Editing a nanobody against cytochrome c-550 PedF

The target is cytochrome c-550 PedF from Arcobacteraceae: MKNLKKIALVVLATSTLAFGHGDVTPQAVETKGLEKVAADVIVNPFRDNEIAIEIGKSAYNTNCARCHGLGAVSGGVAPDLRALDPKDDDIDEYFVTKVMEGAVRNGNVYMPPFGEVLSSEAIWAIRSWVETLPTDDL

The starting binder is this nanobody, numbered sequentially along its chain: QVQLVESGGGLVRPGGSLRLSCAASGSTDSIFSMGWYRQAPGKQRELVARILRRGTTKYADSVKGRFTISRDNAKNAVYLQMNSLKPEDTAVYYCNARAIGIRLYEYWGQGTQVTVSS

Backbone model:
């Protein structure tokens, strides 16, 4: 009984300390099965790619969902990524650039830069998955 | 909330040049694209040129090599240098800005007349 309480207390304490920040630390994503994408590509090369969609769902949930919402449904704090029109190449360039650079102004991090952690393949996989989501509540 | 103010339109002879300017004010941090559209009488509004915050440009085929778009991000301004003007370039030119907040927002200026005539 004492050892189980100590283990549970340690786990709870470490969990609460980890949850107390609200920060998102970029997490690397495995992209096995996707072709390499050059860093200067600015139009989604994986649109409707089933492997990219699967990878993108996982990558989104790990890296994006905390701020952009489950299923990319915005809670009003961060942009609703489903509003980014897949038929507009300028939006593709905006997306990849924003994810790589983040939103950092005057030393304040509103969205961390992902460009040093996420590959181009992972970023486009995220875009590809978001493009499949229902938009009827927009 | 973004306001766009155009200037630089006018009357010019064929082969002449004009420089259009557009300044954005208000909530400009979310602007990712600025550009120029034009509308001739009886025609649909069409893209002339646009420039993204990072400098990527796009031009209508009819103006490539004659028009140059540029941007001053510090001033939130966009410029259109129009050289070798033709009568076909006669139109009202509108400044356009696109911004991403929670949603995609699009803003338009009031337009400036460009007339190319003998």
């Amino acid at each position: 009984m004492k050892n189980l309480k100590k283990i549970a207390l340690v786990v709870l304490a470490t969990s609460t300390l980890a949850f107390g920040h609200g920060d998102v630390t970029p997490q690397a994503v495995e992209t096995k099965g996707l072709e390499k994408v050059a860093a200067d590509v600015i139009v989604n090369p994986f649109r409707d790619n089933e492997i990219a969609i699967e990878i993108g769902k996982s990558a989104y949930n790990t890296n994006c969902a905390r701020c952009h919402g489950l299923g990319a449904v915005s809670g009003g704090v961060a942009p609703d990524l489903r509003a980014l029109d897949p038929k507009d190449d300028d939006i593709d360039e905006y997306f990849v650039t924003k994810v790589m650079e983040g939103a950092v102004r005057n030393g304040n991090v509103y969205m961390p830069p992902f460009g040093e952690v996420l590959s181009s393949e992972a970023i486009w996989a995220i875009r590809s998955w978001v493009e499949t989501l229902p938009t009827d509540d927009l | 909330q973004v306001q766009l103010v155009e200037s630089g339109g006018g009357l010019v002879r064929p082969g002449g040049s004009l420089r259009l300017s557009c300044a954005a004010s208000g909530s400009t941090d979310s602007i990712f694209s600025m550009g120029w559209y034009r509308q001739a009488p009886g025609k649909q509004r069409e893209l002339v040129a646009r420039i993204l915050r990072r400098g990527t440009t796009k031009y209508a085929d009819s103006v490539k090599g004659r028009f140059t778009i540029s941007r001053d991000n510090a001033k939130n301004a966009v410029y259109l240098q129009m050289n070798s003007l033709k009568p076909e370039d006669t139109a009202v030119y509108y400044c356009n800005a696109r911004a991403i907040g929670i949603r995609l927002y699009e803003y338009w200026g009031q337009g400036t007349q460009v007339t190319v005539s003998s």

All structures and binding effects described here are predicted by computation, and none has been measured.

1. Q: What happens when the binder's glycine 101 is changed to arginine in CDR3? A: Computed binding stays about level, and the starting design remains the parent, the best design so far, on which the next edit is made. Glycine only grazes target Pro79. The much longer arginine brushes target Ala78, Pro79 and Asp80 without forming a salt bridge, while binder Phe32 loses its contact with target Asp90.

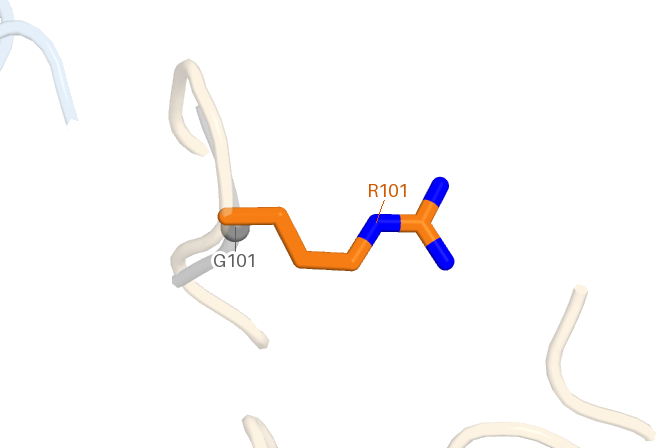
Glycine 101 to arginine, with no target residue near enough to draw; close-ups show the old side chain in gray, the new in orange and target residues in blue. Each close-up shows one of several predicted models, with close polar atoms joined by dashes; the text goes by what most predictions agree on, which may be fewer bonds.

2. Q: What if glycine 101 to arginine comes with two CDR2 edits, leucine 52 to methionine and arginine 54 to serine? A: The predicted effect is positive, and all three enter the parent. Met52 rests against target Asp90 and Glu93, as leucine did, and Arg101 only skims the target. Position 54 trades contact with target Thr97 and a salt bridge to target Glu101 for a hydrogen bond to Glu93. Elsewhere, binder Asp29 pairs with target Arg105 and binder Lys58 with target Asp90, which binder Phe32 no longer touches. The new polar contacts may explain the gain, but no single edit can be credited.

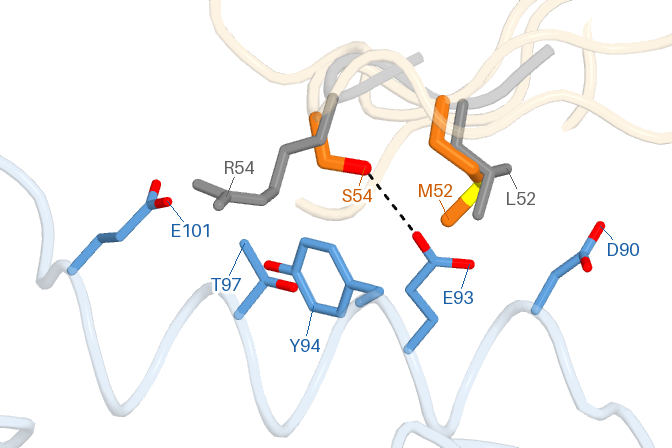
Leucine 52 to methionine and arginine 54 to serine, with target Asp90, Glu93, Tyr94, Thr97 and Glu101.

3. Q: How does arginine 53 to lysine, in the binder's CDR2, fare? A: The predicted effect is neutral, so the parent keeps arginine. Neither side chain holds a lasting contact with the target, and the positive charge is preserved.

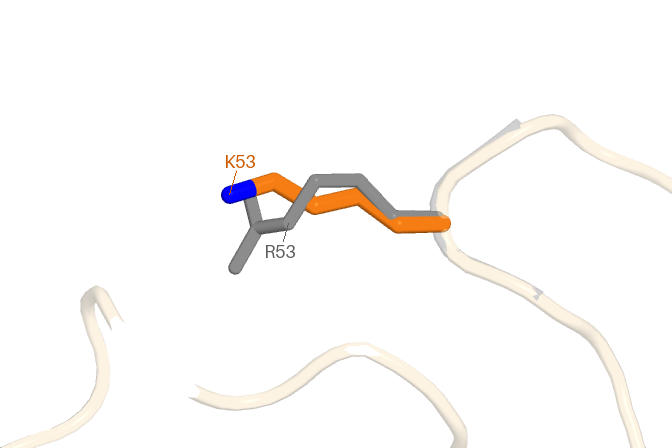
Arginine 53 to lysine, with no target residue near enough to draw.

4. Q: What does phenylalanine 32 to tyrosine do in the binder's CDR1? A: Computed binding goes down sharply, and the edit is dropped. Phe32 lies against Ile91 and Tyr94 on a target helix, whereas the tyrosine variant cannot be placed reliably on the target. One plausible reading is that this nonpolar patch offers neither room nor a partner for the added hydroxyl.

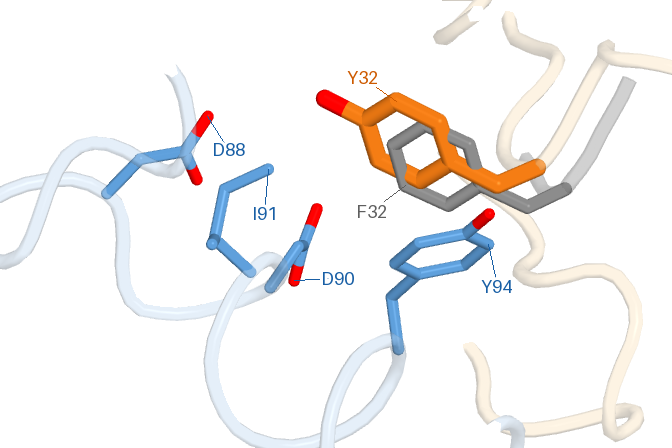
Phenylalanine 32 to tyrosine, with target Asp88, Asp90, Ile91 and Tyr94.

5. Q: What comes of combining methionine 52 to leucine, arginine 101 to glycine and isoleucine 102 to arginine in the binder? A: This step is expected to reduce affinity, and the parent stands. Contacts at 52 and 101 change little. Ile102 in CDR3, however, lay against target Gly76 and made a backbone hydrogen bond with target Asp80, while Arg102 only skims that region. Binder Lys58 also loses its salt bridge to target Asp90. Position 102 is the likeliest cause, though this step does not isolate it.

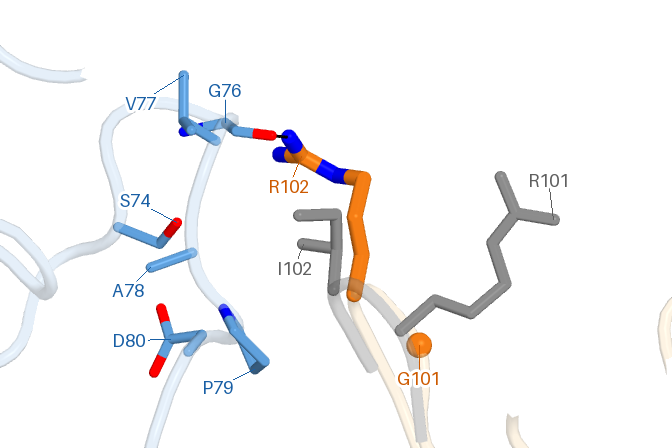
Isoleucine 102 to arginine and arginine 101 to glycine, with target Ser74 and Gly76 through Asp80.

6. Q: What is the effect of isoleucine 100 to threonine in the binder's CDR3? A: The predicted effect is strongly negative, so isoleucine stays. It nestles among target Pro79, Leu84 and Tyr94, and with threonine no dependable bound arrangement emerges. A smaller, polar side chain probably fills this hydrophobic site poorly.

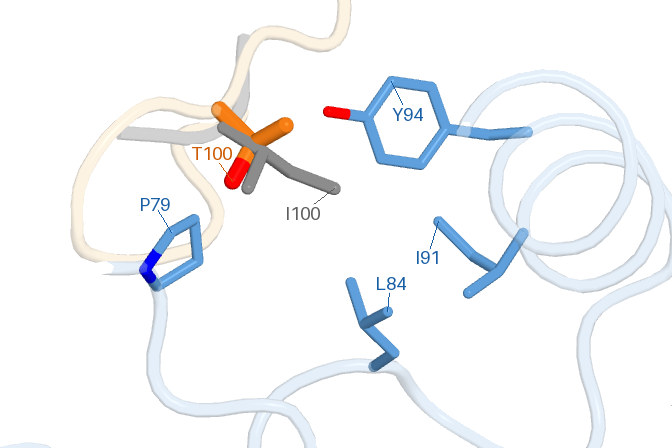
Isoleucine 100 to threonine, with target Pro79, Leu84, Ile91 and Tyr94.

7. Q: How does the binder respond to tyrosine 105 to glutamate, further along CDR3? A: Computed binding goes up, and Glu105 joins the parent. Neither residue makes steady contact with the target, although binder Ile102 gains contact with target Ala78. The loop may settle differently, but the contacts do not directly explain the gain.

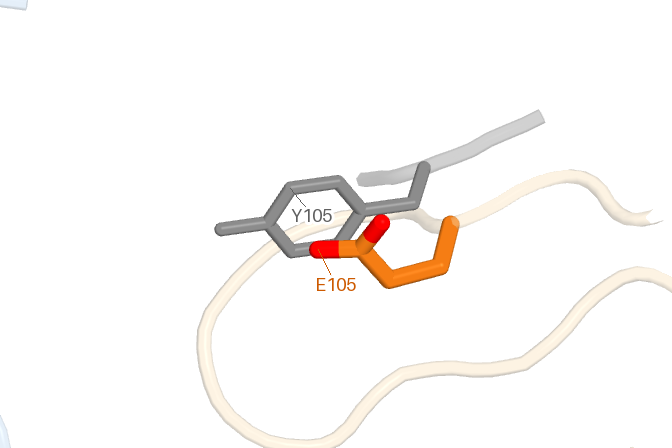
Tyrosine 105 to glutamate, with no target residue near enough to draw.

8. Q: What follows from arginine 103 to phenylalanine in the same binder loop? A: The edit is expected to reduce affinity and is not kept. Arginine leans on target Leu138, and phenylalanine keeps that contact while also reaching target Asp80 and Ala83. The wider contact does not explain the loss; perhaps a positive charge suits this acidic neighborhood better than an aromatic ring.

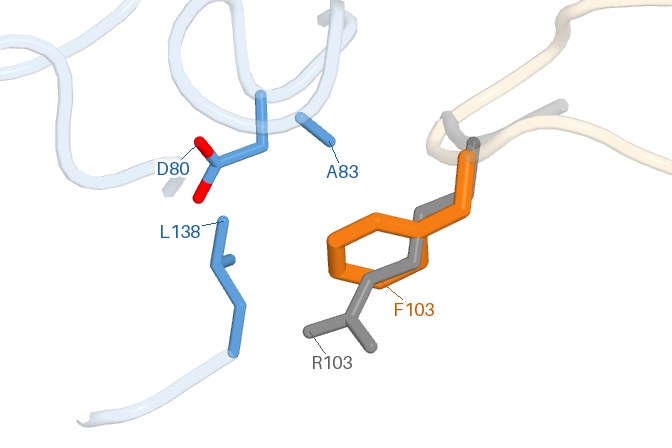
Arginine 103 to phenylalanine, with target Asp80, Ala83 and Leu138.

9. Q: What does the binder edit isoleucine 102 to arginine do by itself? A: Computed binding goes down, and the parent retains isoleucine. The backbone hydrogen bond to target Asp80 survives, but the packing against target Gly76 and Ala78 disappears. This suggests that a compact hydrophobic side chain matters against this target loop, consistent with step 5.

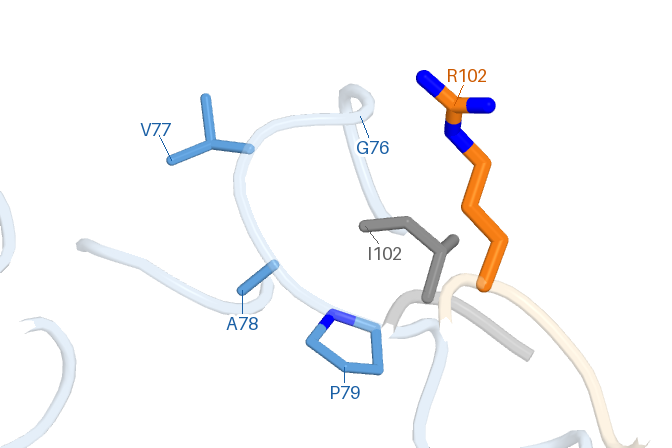
Isoleucine 102 to arginine, with target Gly76, Val77, Ala78 and Pro79.

10. Q: What about phenylalanine 32 to serine in the binder's CDR1? A: This is expected to reduce affinity greatly, and Phe32 stays. Without the ring that met target Ile91 and Tyr94, the binder's position becomes uncertain. Serine is much smaller than phenylalanine and tyrosine slightly larger, but both carry a hydroxyl, so the site appears to favor a well-fitted nonpolar group.

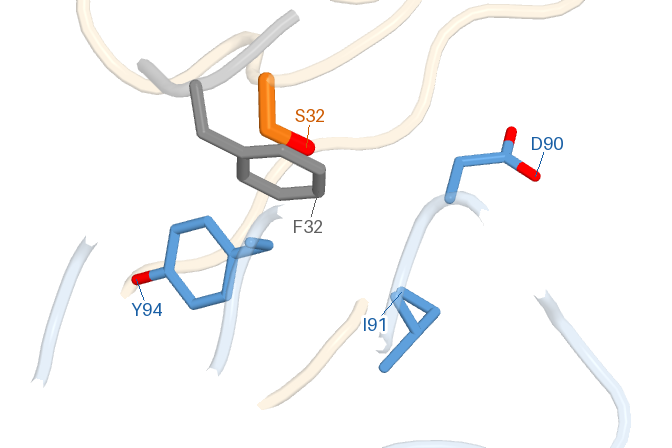
Phenylalanine 32 to serine, with target Asp90, Ile91 and Tyr94.

11. Q: How does threonine 56 to lysine play out in the binder's CDR2? A: The predicted effect is negative, leaving the parent unchanged. Threonine hydrogen-bonds to target Glu93, while lysine, despite its complementary charge, merely grazes target Glu93 and Ile42. Binder Ser54 also loses its bond to Glu93, and binder Ile102 its contact with target Ala78. A new salt bridge from binder Arg50 to Glu93 and contact between binder Met52 and target Tyr94 apparently do not compensate.

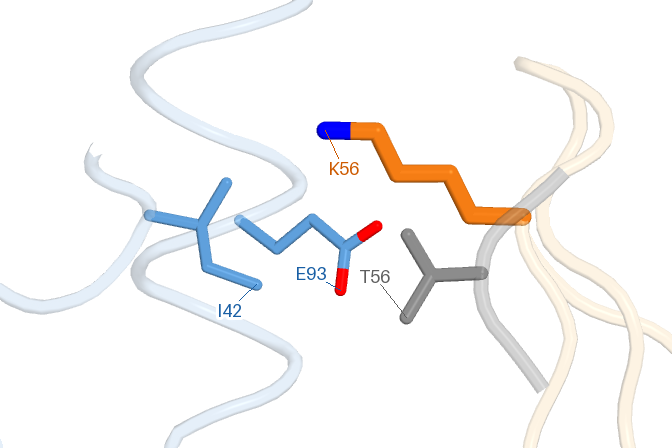
Threonine 56 to lysine, with target Ile42 and Glu93.

12. Q: What happens with arginine 98 to lysine in the binder's CDR3? A: Computed binding goes down steeply, and the edit is discarded. Arginine forms salt bridges with target Asp88 and Asp90, whereas lysine scarcely reaches Asp88, though binder Ile100 picks up contact with target Leu84. Charge alone seems insufficient: arginine's broad guanidinium group can span neighboring carboxylates in a way that lysine's amine probably cannot.

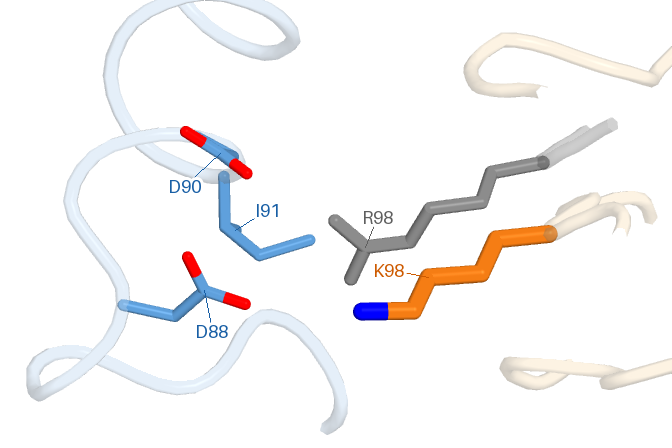
Arginine 98 to lysine, with target Asp88, Asp90 and Ile91.

13. Q: Where does serine 54 to asparagine, in the binder's CDR2, lead? A: The predicted effect is large and negative, so serine remains. The hydrogen bond to target Glu93 gives way to a glancing contact with target Thr97. Binder Met52 shifts from target Asp90 to Tyr94, and binder Arg50 gains a salt bridge to Glu93. The bulkier amide may fit poorly beside the helix, though the contacts do not fully explain so large a loss.

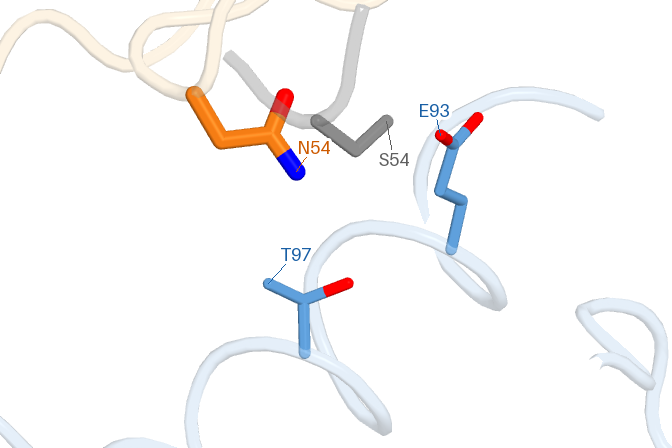
Serine 54 to asparagine, with target Glu93 and Thr97.

14. Q: What does leucine 104 to proline do in the binder's CDR3? A: It is expected to enhance affinity and is carried into the parent. Leucine had no lasting target contact, while proline sits against target Ala83. Because its ring restricts the backbone, proline may also steady the loop in a shape that suits the target.

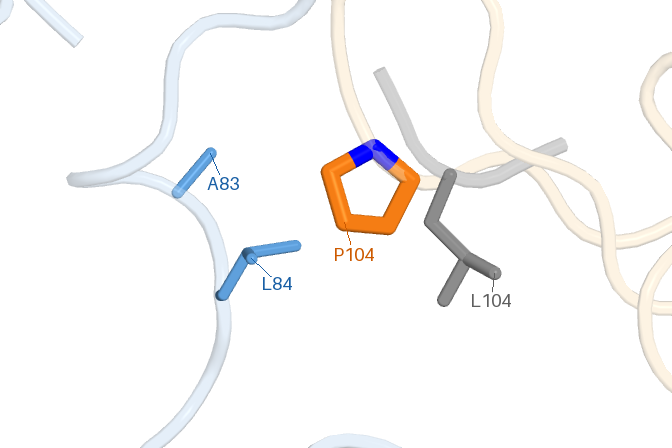
Leucine 104 to proline, with target Ala83 and Leu84.

15. Q: How does the binder fare with threonine 56 to leucine, arginine 98 to valine and arginine 101 to glutamine together? A: Computed binding goes far down, and none is kept. In the parent, Thr56 bonds to target Glu93, Arg98 bridges target Asp88 and Asp90, and Arg101 brushes target Ala78 and Pro79. The variant yields no trustworthy structure of the complex for comparison. Step 12 makes the loss of Arg98 a likely contributor, but the edits cannot be separated here.

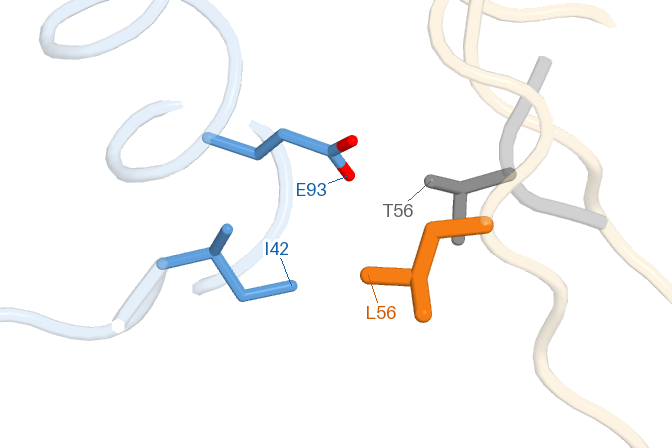
Threonine 56 to leucine, with target Ile42 and Glu93.

16. Q: What results from threonine 56 to glycine in the binder's CDR2? A: Computed binding is essentially unchanged, and the parent keeps threonine. Binder positions 54 and 56 both lose their hydrogen bonds to target Glu93, and binder Asp29 loses packing against target Arg105. In exchange, binder Arg50 pairs with Glu93, binder Ser54 meets target Thr97, and binder Met52 moves from target Asp90 to Tyr94. These bonds thus seem replaceable, so the losses in steps 11 and 13 may owe more to added bulk.

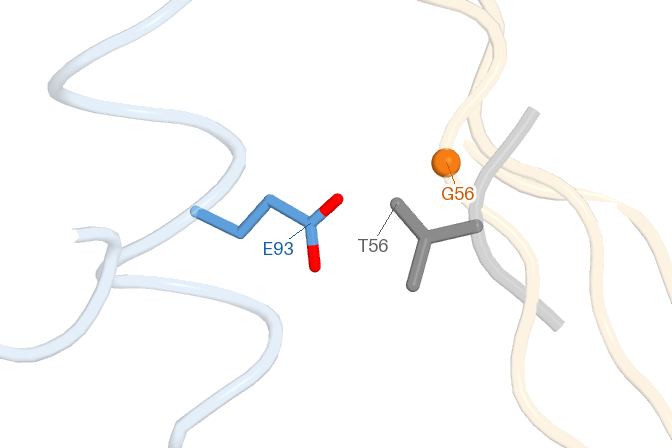
Threonine 56 to glycine, with target Glu93.

17. Q: What if the binder takes methionine 52 to leucine, arginine 101 to glycine and proline 104 to glutamate? A: The predicted effect is negative, and the parent stands. Leu52 keeps the contacts with target Asp90 and Glu93, position 101 still only grazes the target, and binder Ile100 gains contact with target Leu84. Glu104 gives up proline's contact with target Ala83 and just reaches target Ile91. Replacing proline with a negative charge near an acidic surface could be responsible, but the other edits may contribute.

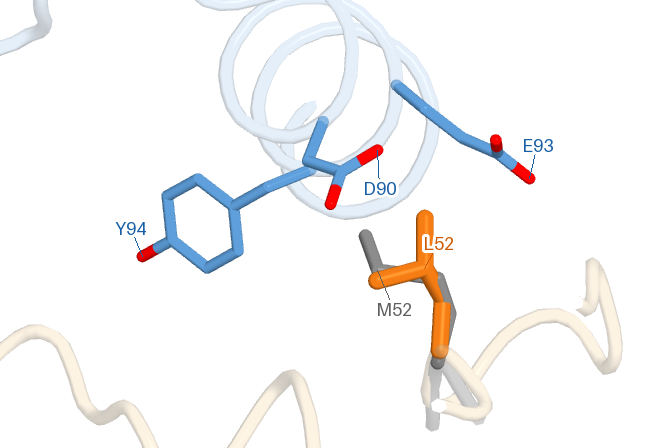
Methionine 52 to leucine, with target Asp90, Glu93 and Tyr94.

The best design overall comes from step 14. It carries leucine 52 to methionine, arginine 54 to serine, glycine 101 to arginine, leucine 104 to proline and tyrosine 105 to glutamate. Its computed binding is far above that of the start, and its interface is modelled with confidence.

Its sequence is: QVQLVESGGGLVRPGGSLRLSCAASGSTDSIFSMGWYRQAPGKQRELVARIMRSGTTKYADSVKGRFTISRDNAKNAVYLQMNSLKPEDTAVYYCNARAIRIRPEEYWGQGTQVTVSS

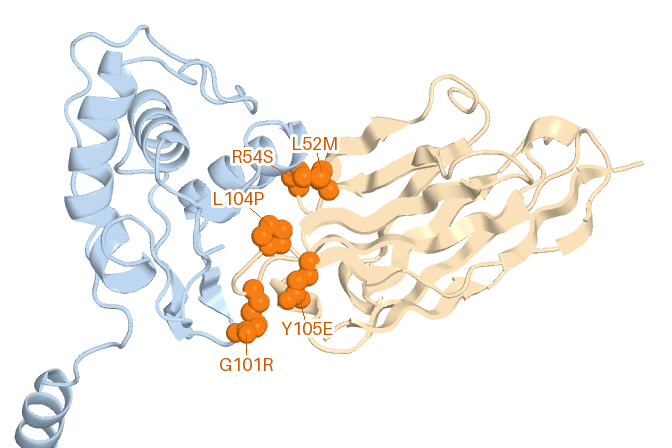
The whole final complex, with the target in pale blue, the binder in pale orange and side chains that differ from the start as orange spheres.

Against this target, the predictions favor close nonpolar packing alongside well-placed positive charge. Binder Phe32 covers target Ile91 and Tyr94, and binder Ile100 meets target Pro79 and Tyr94. Binder Ile102 lies along target Gly76 to Ala78 while bonding to the backbone of Asp80. Binder position 98 calls for arginine to bridge target Asp88 and Asp90, supported by salt bridges from binder Arg50 to Asp90 and from binder Asp29 to target Arg105.

Around that core, the predictions favor small binder residues facing target Glu93: serine at 54, and threonine or glycine at 56. Near target Ala83, they favor binder Arg103 and Pro104, with the binder's Glu105 apparently helping indirectly. Binder Met52 and Arg101 are retained without a demonstrated benefit of their own. The binder changes to avoid are polar or charged replacements at 32, 100 and 102, longer side chains at 54 and 56, phenylalanine at 103, and even the charge-preserving lysine at 98.